Biochemist: How does a helical minibinder grip a surface where greasy side chains lie among serines and charged groups? It has to cover the first kind without stranding the second away from water. The target is an HPr domain-containing protein, or possibly one domain of it.

Target sequence: MTKYTVLLNSIEKIKAFVKTITRYPYDFDLVSGRYTIDAKSIMGIFSLDLSCPLELCVYSDGDEKLKEELAPYLEKKGA

Starting binder: SNLRKIYDELSDEVETLEDFEELLVSIMDYLLKQKKDKKVLKPFQDTVLKLTKVIEKNEDAGPEEYKKVLEEAKDDLSKAVDEIEELENN

In silico complex, binder last:
Amino acid sequence: MTKYTVLLNSIEKIKAFVKTITRYPYDFDLVSGRYTIDAKSIMGIFSLDLSCPLELCVYSDGDEKLKEELAPYLEKKGA
Amino acid sequence: SNLRKIYDELSDEVETLEDFEELLVSIMDYLLKQKKDKKVLKPFQDTVLKLTKVIEKNEDAGPEEYKKVLEEAKDDLSKAVDEIEELENN
Repeated sequence: MTKYTVLLNSIEKIKAFVKTITRYPYDFDLVSGRYTIDAKSIMGIFSLDLSCPLELCVYSDGDEKLKEELAPYLEKKGA
Repeated sequence: SNLRKIYDELSDEVETLEDFEELLVSIMDYLLKQKKDKKVLKPFQDTVLKLTKVIEKNEDAGPEEYKKVLEEAKDDLSKAVDEIEELENN
């Protein structure tokens, strides 16, 4: 399982994100506080607070192509 | 309200899950652009979560049963729109 932090704060990002991950056979979960939803479901995504960063859980052993395709949606970590 | 107008104009065109998702997209786009208080958005978010589970349970339903599920989903969404309008007026 690989975890990412994503920010999906526009409709265009949400549609592109779902279209991208739907092409992969893995399970994808978005987590916001206590709620976990199927990241491939646009309706599920709309139930989350999209103004805040979300945790994306990808159930795979690592996929470099997927990681590259997810880059536009990742929140840039500040430190 | 503009939210009620969006719902009323698009809901008659909803015949499939994809159509219903586009209705939800239009409503969410409106709400995000309005920068509403989180508590104003909550009826929409709660309704969408409920409807996602209902639609998933009925994915194997025949075309007529599925259409009935979508009509009930539209009714639930209309009630959520009413709740949002009440919160905006208070």

Structural biologist: The binder lays its second and third helices across the target's helical residues Ile11, Met43, Phe46 and Ser47, reaching a loop that carries Asp49 and Leu50. All structures and binding effects here are computed by a predictive model, not measured. Each variant is compared with the incumbent, the best design so far, and mutations are always in the binder.

Biochemist: What does Ile55Val do? That third-helix isoleucine rests on target Met43.

Structural biologist: It is predicted to be neutral, so the incumbent stays. Valine has no steady target contact, and binder Met28 loses target Ile11. Neither contact seems essential here.

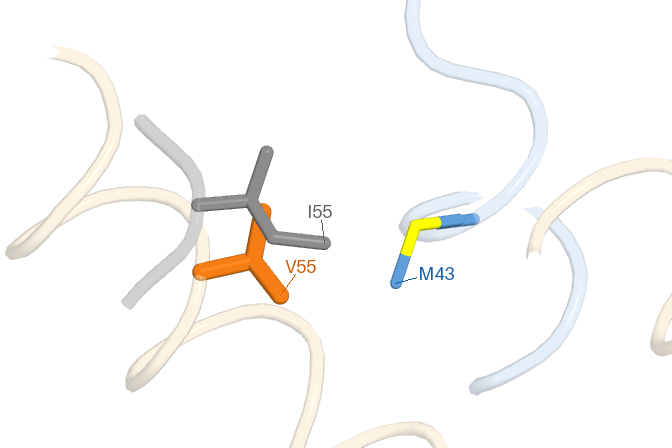
Ile55Val beside target Met43, with the old side chain gray, the new one orange and target residues blue. Here and below, any dashes link polar atoms that lie close in one sampled model; the text goes by what most predictions agree on, which may be fewer bonds.

Biochemist: And Phe20Tyr with Leu24Val, in the second helix? Phe20 grazes target Met43, while Leu24 lies against target Met43 and Phe46.

Structural biologist: Predicted binding hardly changes, and neither is kept. Both new residues retain those partners, which may explain the tolerance, although binder Met28, Gln45 and Val48 lose some contact.

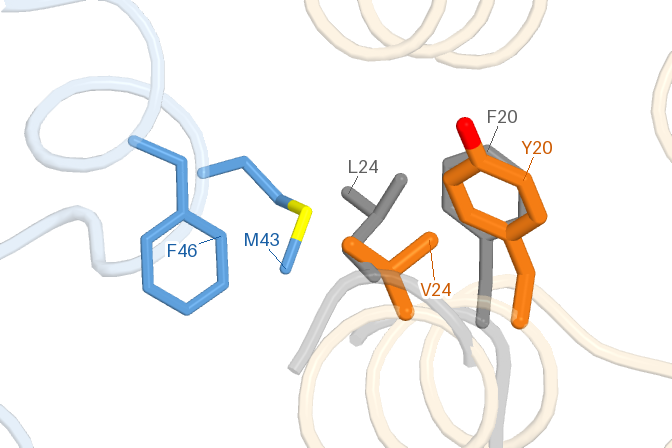
Phe20Tyr and Leu24Val with target Met43 and Phe46.

Biochemist: What about Glu22Ala? This second-helix glutamate has no lasting contact with the target.

Structural biologist: The model sees no real difference, so Glu22 remains. Alanine finds no partner either, as expected for a position outside the interface.

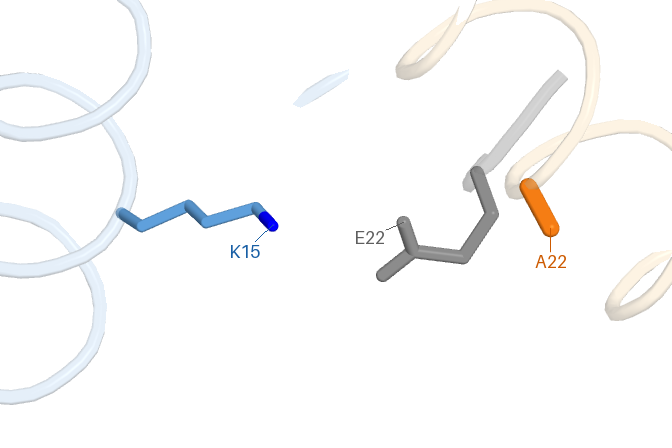
Glu22Ala with target Lys15.

Biochemist: Val48, in the third helix, touches target Phe46 and Ser47. How does Val48Ile fare?

Structural biologist: It is about as likely to bind, by the model, and is set aside. Isoleucine keeps target Phe46 but exchanges Ser47 for Met43, apparently an even trade.

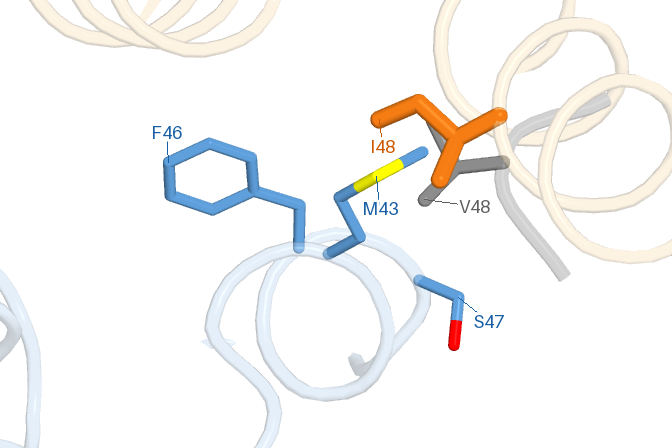
Val48Ile with target Met43, Phe46 and Ser47.

Biochemist: Met28 reaches from the second helix to target Ile11, Phe46 and Leu50. What happens with Met28Ala?

Structural biologist: The prediction is neutral, and the incumbent stands. Alanine touches only target Phe46, and binder Gln45 slips off target Ser47. The contacts don't explain why those losses cost so little.

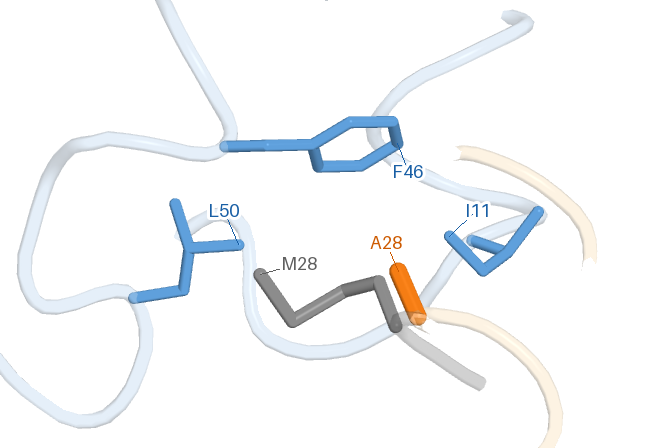
Met28Ala with target Ile11, Phe46 and Leu50.

Biochemist: Its neighbor Asp29 sits against target Ile11. What of Asp29Ile?

Structural biologist: That is a poorer predicted binder and is dropped. The model cannot place it confidently, so there are no new contacts to read. A hydrophobic neighbor evidently does not guarantee that a hydrophobic replacement will suit.

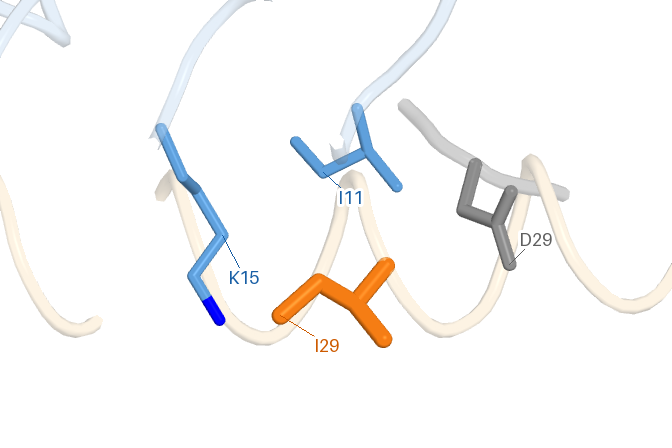
Asp29Ile with target Ile11 and Lys15.

Biochemist: And Thr52Trp, where the third-helix threonine meets target Met43?

Structural biologist: Predicted to be neutral, it is not carried forward. Tryptophan spreads over target Ile37, Met43 and Gly44 and hydrogen-bonds to target Ser41. There seems to be room for bulk, but no evident reward.

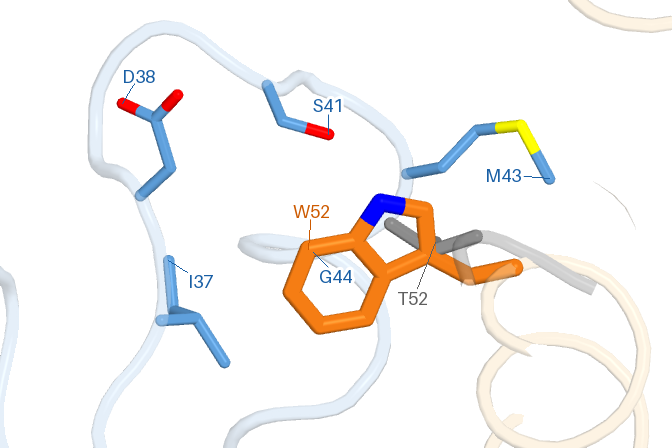
Thr52Trp with target Ile37, Asp38, Ser41, Met43 and Gly44.

Biochemist: Gln45, also in the third helix, contacts target Ser47. What does Gln45Arg do?

Structural biologist: It is predicted to be beneficial and becomes the incumbent. Arginine keeps target Ser47 and extends to the loop residues Leu48 and Asp49. Its length and a positive charge near that aspartate plausibly help, though no salt bridge is predicted for it.

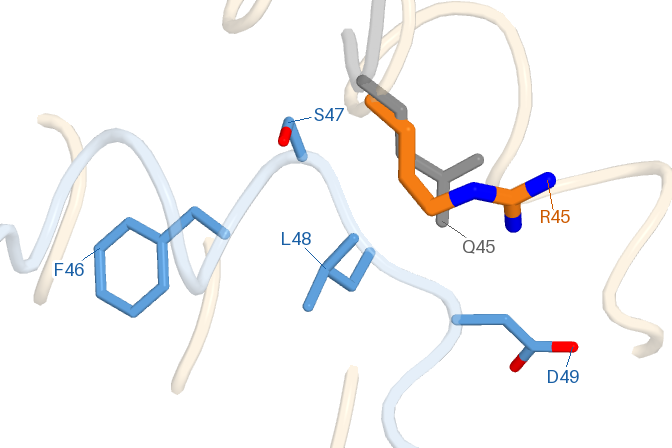
Gln45Arg with target Phe46, Ser47, Leu48 and Asp49.

Biochemist: On that background, what about Asp29Tyr, replacing the aspartate against target Ile11?

Structural biologist: By the model it is far less likely to bind, so Asp29 stays. Again no reliable pose emerges. Both isoleucine and tyrosine add bulk and remove the charge, so I infer that small size, acidity or both matter here.

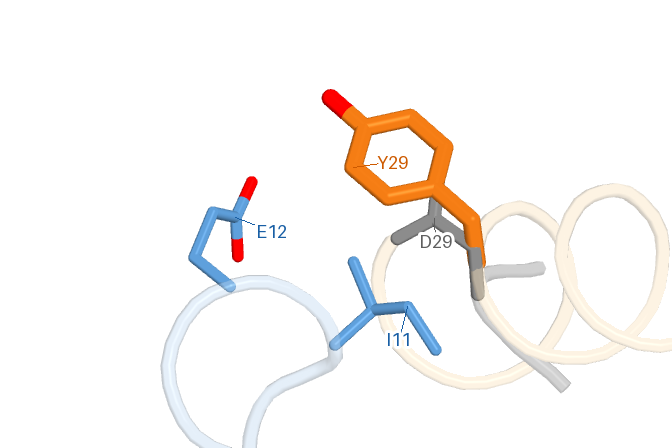
Asp29Tyr with target Ile11 and Glu12.

Biochemist: How about Met28Gln with Leu49Arg? In the incumbent, Met28 touches target Phe46 and Leu50, and third-helix Leu49 touches target Ser47.

Structural biologist: Together they give a much better predicted binder, and both are kept. Gln28 contacts target Ile11 as well as Phe46 and Leu50. Arg49 reaches Tyr35 on a target strand and hydrogen-bonds to the backbone of target Ser47, which it still lies against. Binder Leu32 also meets target Asn9. Long polar side chains may suit this mixed surface, offering carbon for packing and tips that tolerate water, but neither mutation can be credited alone.

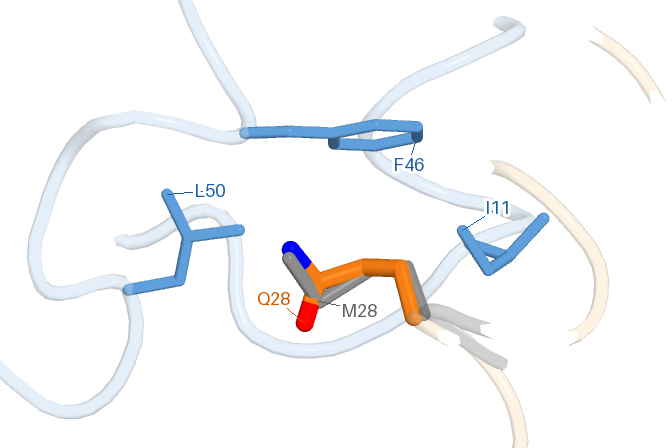
Met28Gln with target Ile11, Phe46 and Leu50.

Biochemist: Back at Ile55, still on target Met43, what does Ile55Asn do?

Structural biologist: It is predicted to be deleterious and is discarded. Asparagine makes no steady target contact. Valine lost that contact too without penalty, in an earlier background, so asparagine's polarity or weak helix preference is the likelier cause.

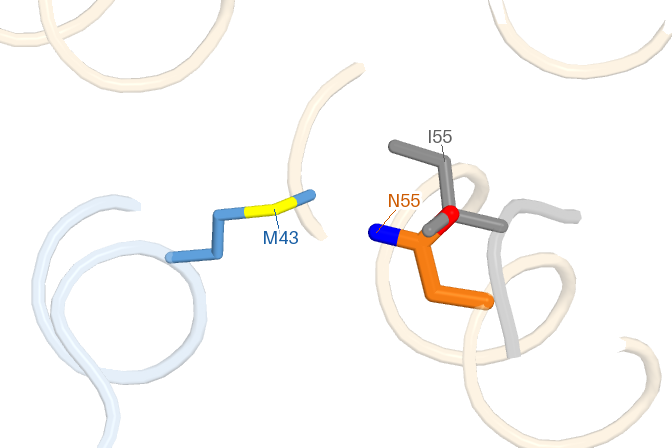
Ile55Asn with target Met43.

Biochemist: Val48 now touches target Met43, Phe46 and Ser47. And Val48Met?

Structural biologist: This variant is more likely to bind, by the model, and takes over as incumbent. Methionine contacts target Phe46 and Ser47 but not Met43. Binder Phe44 gains target Phe46, and binder Glu21 moves from target Met43 to Ile42. Perhaps a flexible, unbranched chain lets the helices settle better than valine or isoleucine does, though isoleucine was in a different background.

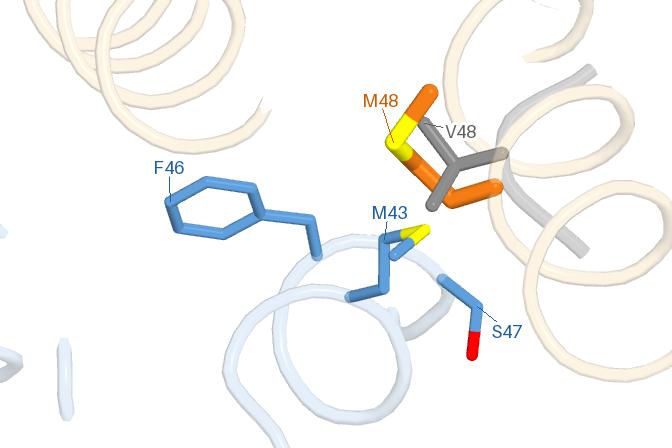
Val48Met with target Met43, Phe46 and Ser47.

Biochemist: Leu32, in the second helix, lies on the target's loop residues Asn9 and Ser10. What comes of Leu32Met?

Structural biologist: Predicted binding is essentially unchanged, so leucine stays. Methionine adds target Ile14 and Leu50 while binder Gln28 loses that same Leu50, so the gain and loss may cancel.

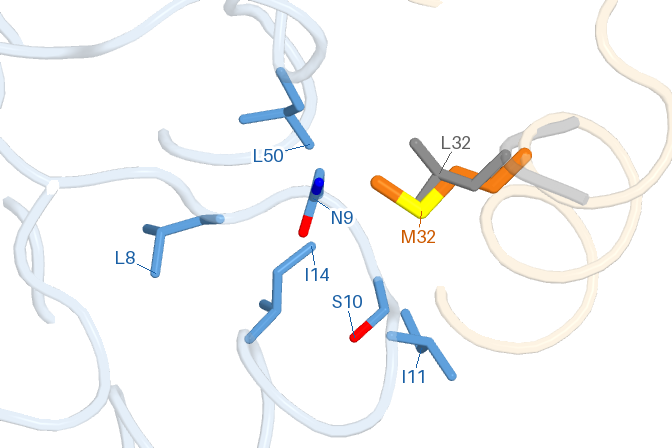
Leu32Met with target Asn9, Ser10, Ile14 and Leu50.

Biochemist: What if Leu32Met comes with Ile55Val, altering the residues on target Asn9 and Ser10 and on target Met43?

Structural biologist: The pair is neutral in the prediction and is not adopted. Met32 again reaches target Ile14 and Leu50 as binder Gln28 loses the latter, and this time Val55 holds target Met43. Both positions seem to accept a similar hydrophobic residue.

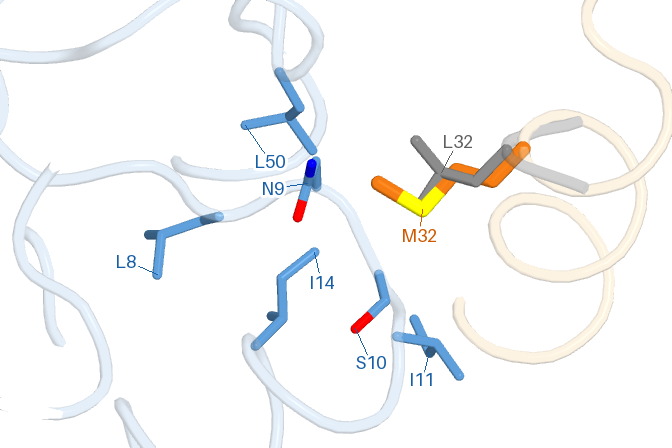
Leu32Met with target Asn9, Ser10, Ile14 and Leu50.

Biochemist: And Glu21Lys with Gln28Ala? Second-helix Glu21 touches target Ile42, and Gln28 touches target Ile11, Phe46 and Leu50.

Structural biologist: The result is a poorer predicted binder, leaving the incumbent in place. Lys21 has no steady partner, Ala28 retains only target Phe46, and binder Leu32 shifts from target Asn9 to Leu50. Lost packing or the charge reversal could be responsible. Alanine was tolerated earlier in place of methionine, so I cannot assign the blame.

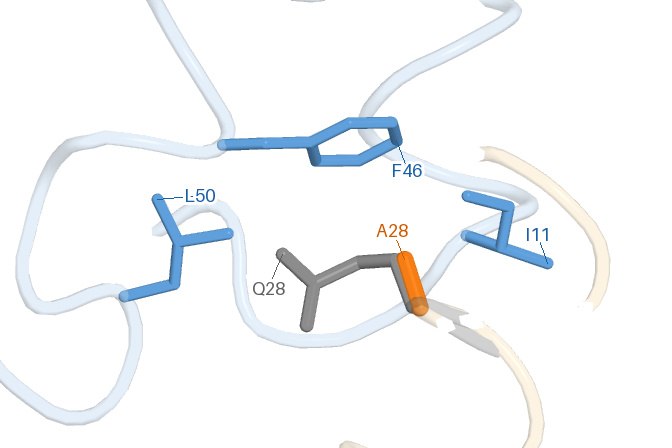
Gln28Ala with target Ile11, Phe46 and Leu50.

Biochemist: Leu51, in the third helix, only brushes target Met43. What does Leu51Arg do?

Structural biologist: The model rates it deleterious, and it is not kept. Arginine also just brushes target Met43, while binder Phe20 gains contact with that residue. The contacts don't account for the loss, but leucine may support the binder's own helix packing.

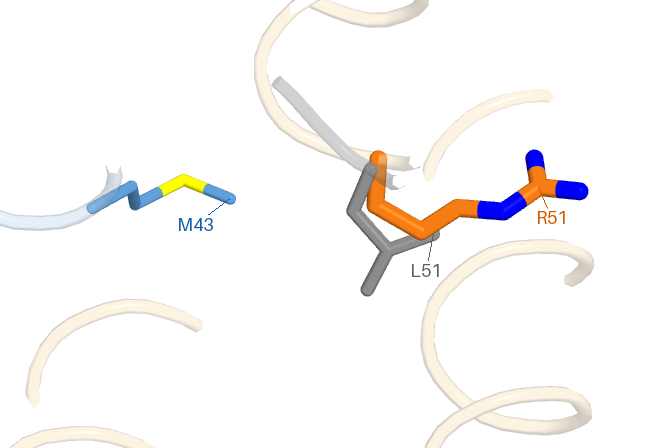
Leu51Arg with target Met43.

Biochemist: Which design is best overall?

Structural biologist: The one carrying Met28Gln, Gln45Arg, Val48Met and Leu49Arg. It is a far better predicted binder than the start, with a confidently modelled interface.

Final binder: SNLRKIYDELSDEVETLEDFEELLVSIQDYLLKQKKDKKVLKPFRDTMRKLTKVIEKNEDAGPEEYKKVLEEAKDDLSKAVDEIEELENN

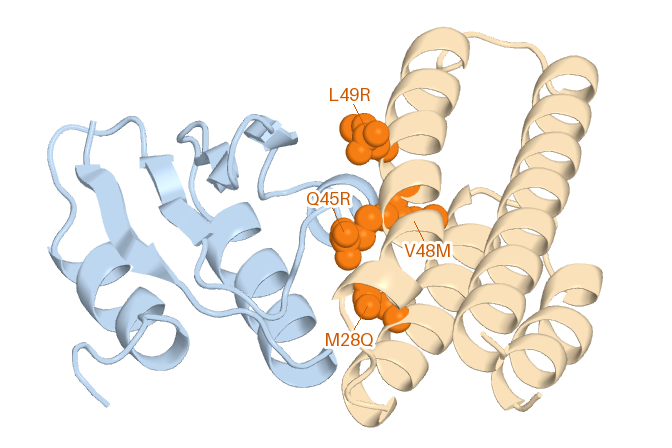
The final complex, with the target pale blue, the binder pale orange and side chains that differ from the start as orange spheres.

Biochemist: So what does this target want from a binder?

Structural biologist: The predictions favor hydrophobic cover for target Phe46, Met43 and Ile11, supplied by binder Leu24, Val25, Phe44, a flexible Met48 and isoleucine or valine at 55. Around that patch they favor long side chains with polar ends: binder Arg45 and Lys38 toward target Asp49, and, as a pair, Arg49 by target Tyr35 and Ser47 and Gln28 by target Ile11, Phe46 and Leu50. Leucine or methionine serves at binder position 32.

They favor keeping binder Asp29 over bulky uncharged residues, and avoiding asparagine at 55, arginine at 51, and lysine at 21 combined with alanine at 28. Extra contact alone, as with binder Trp52 or Met32, brings no predicted gain.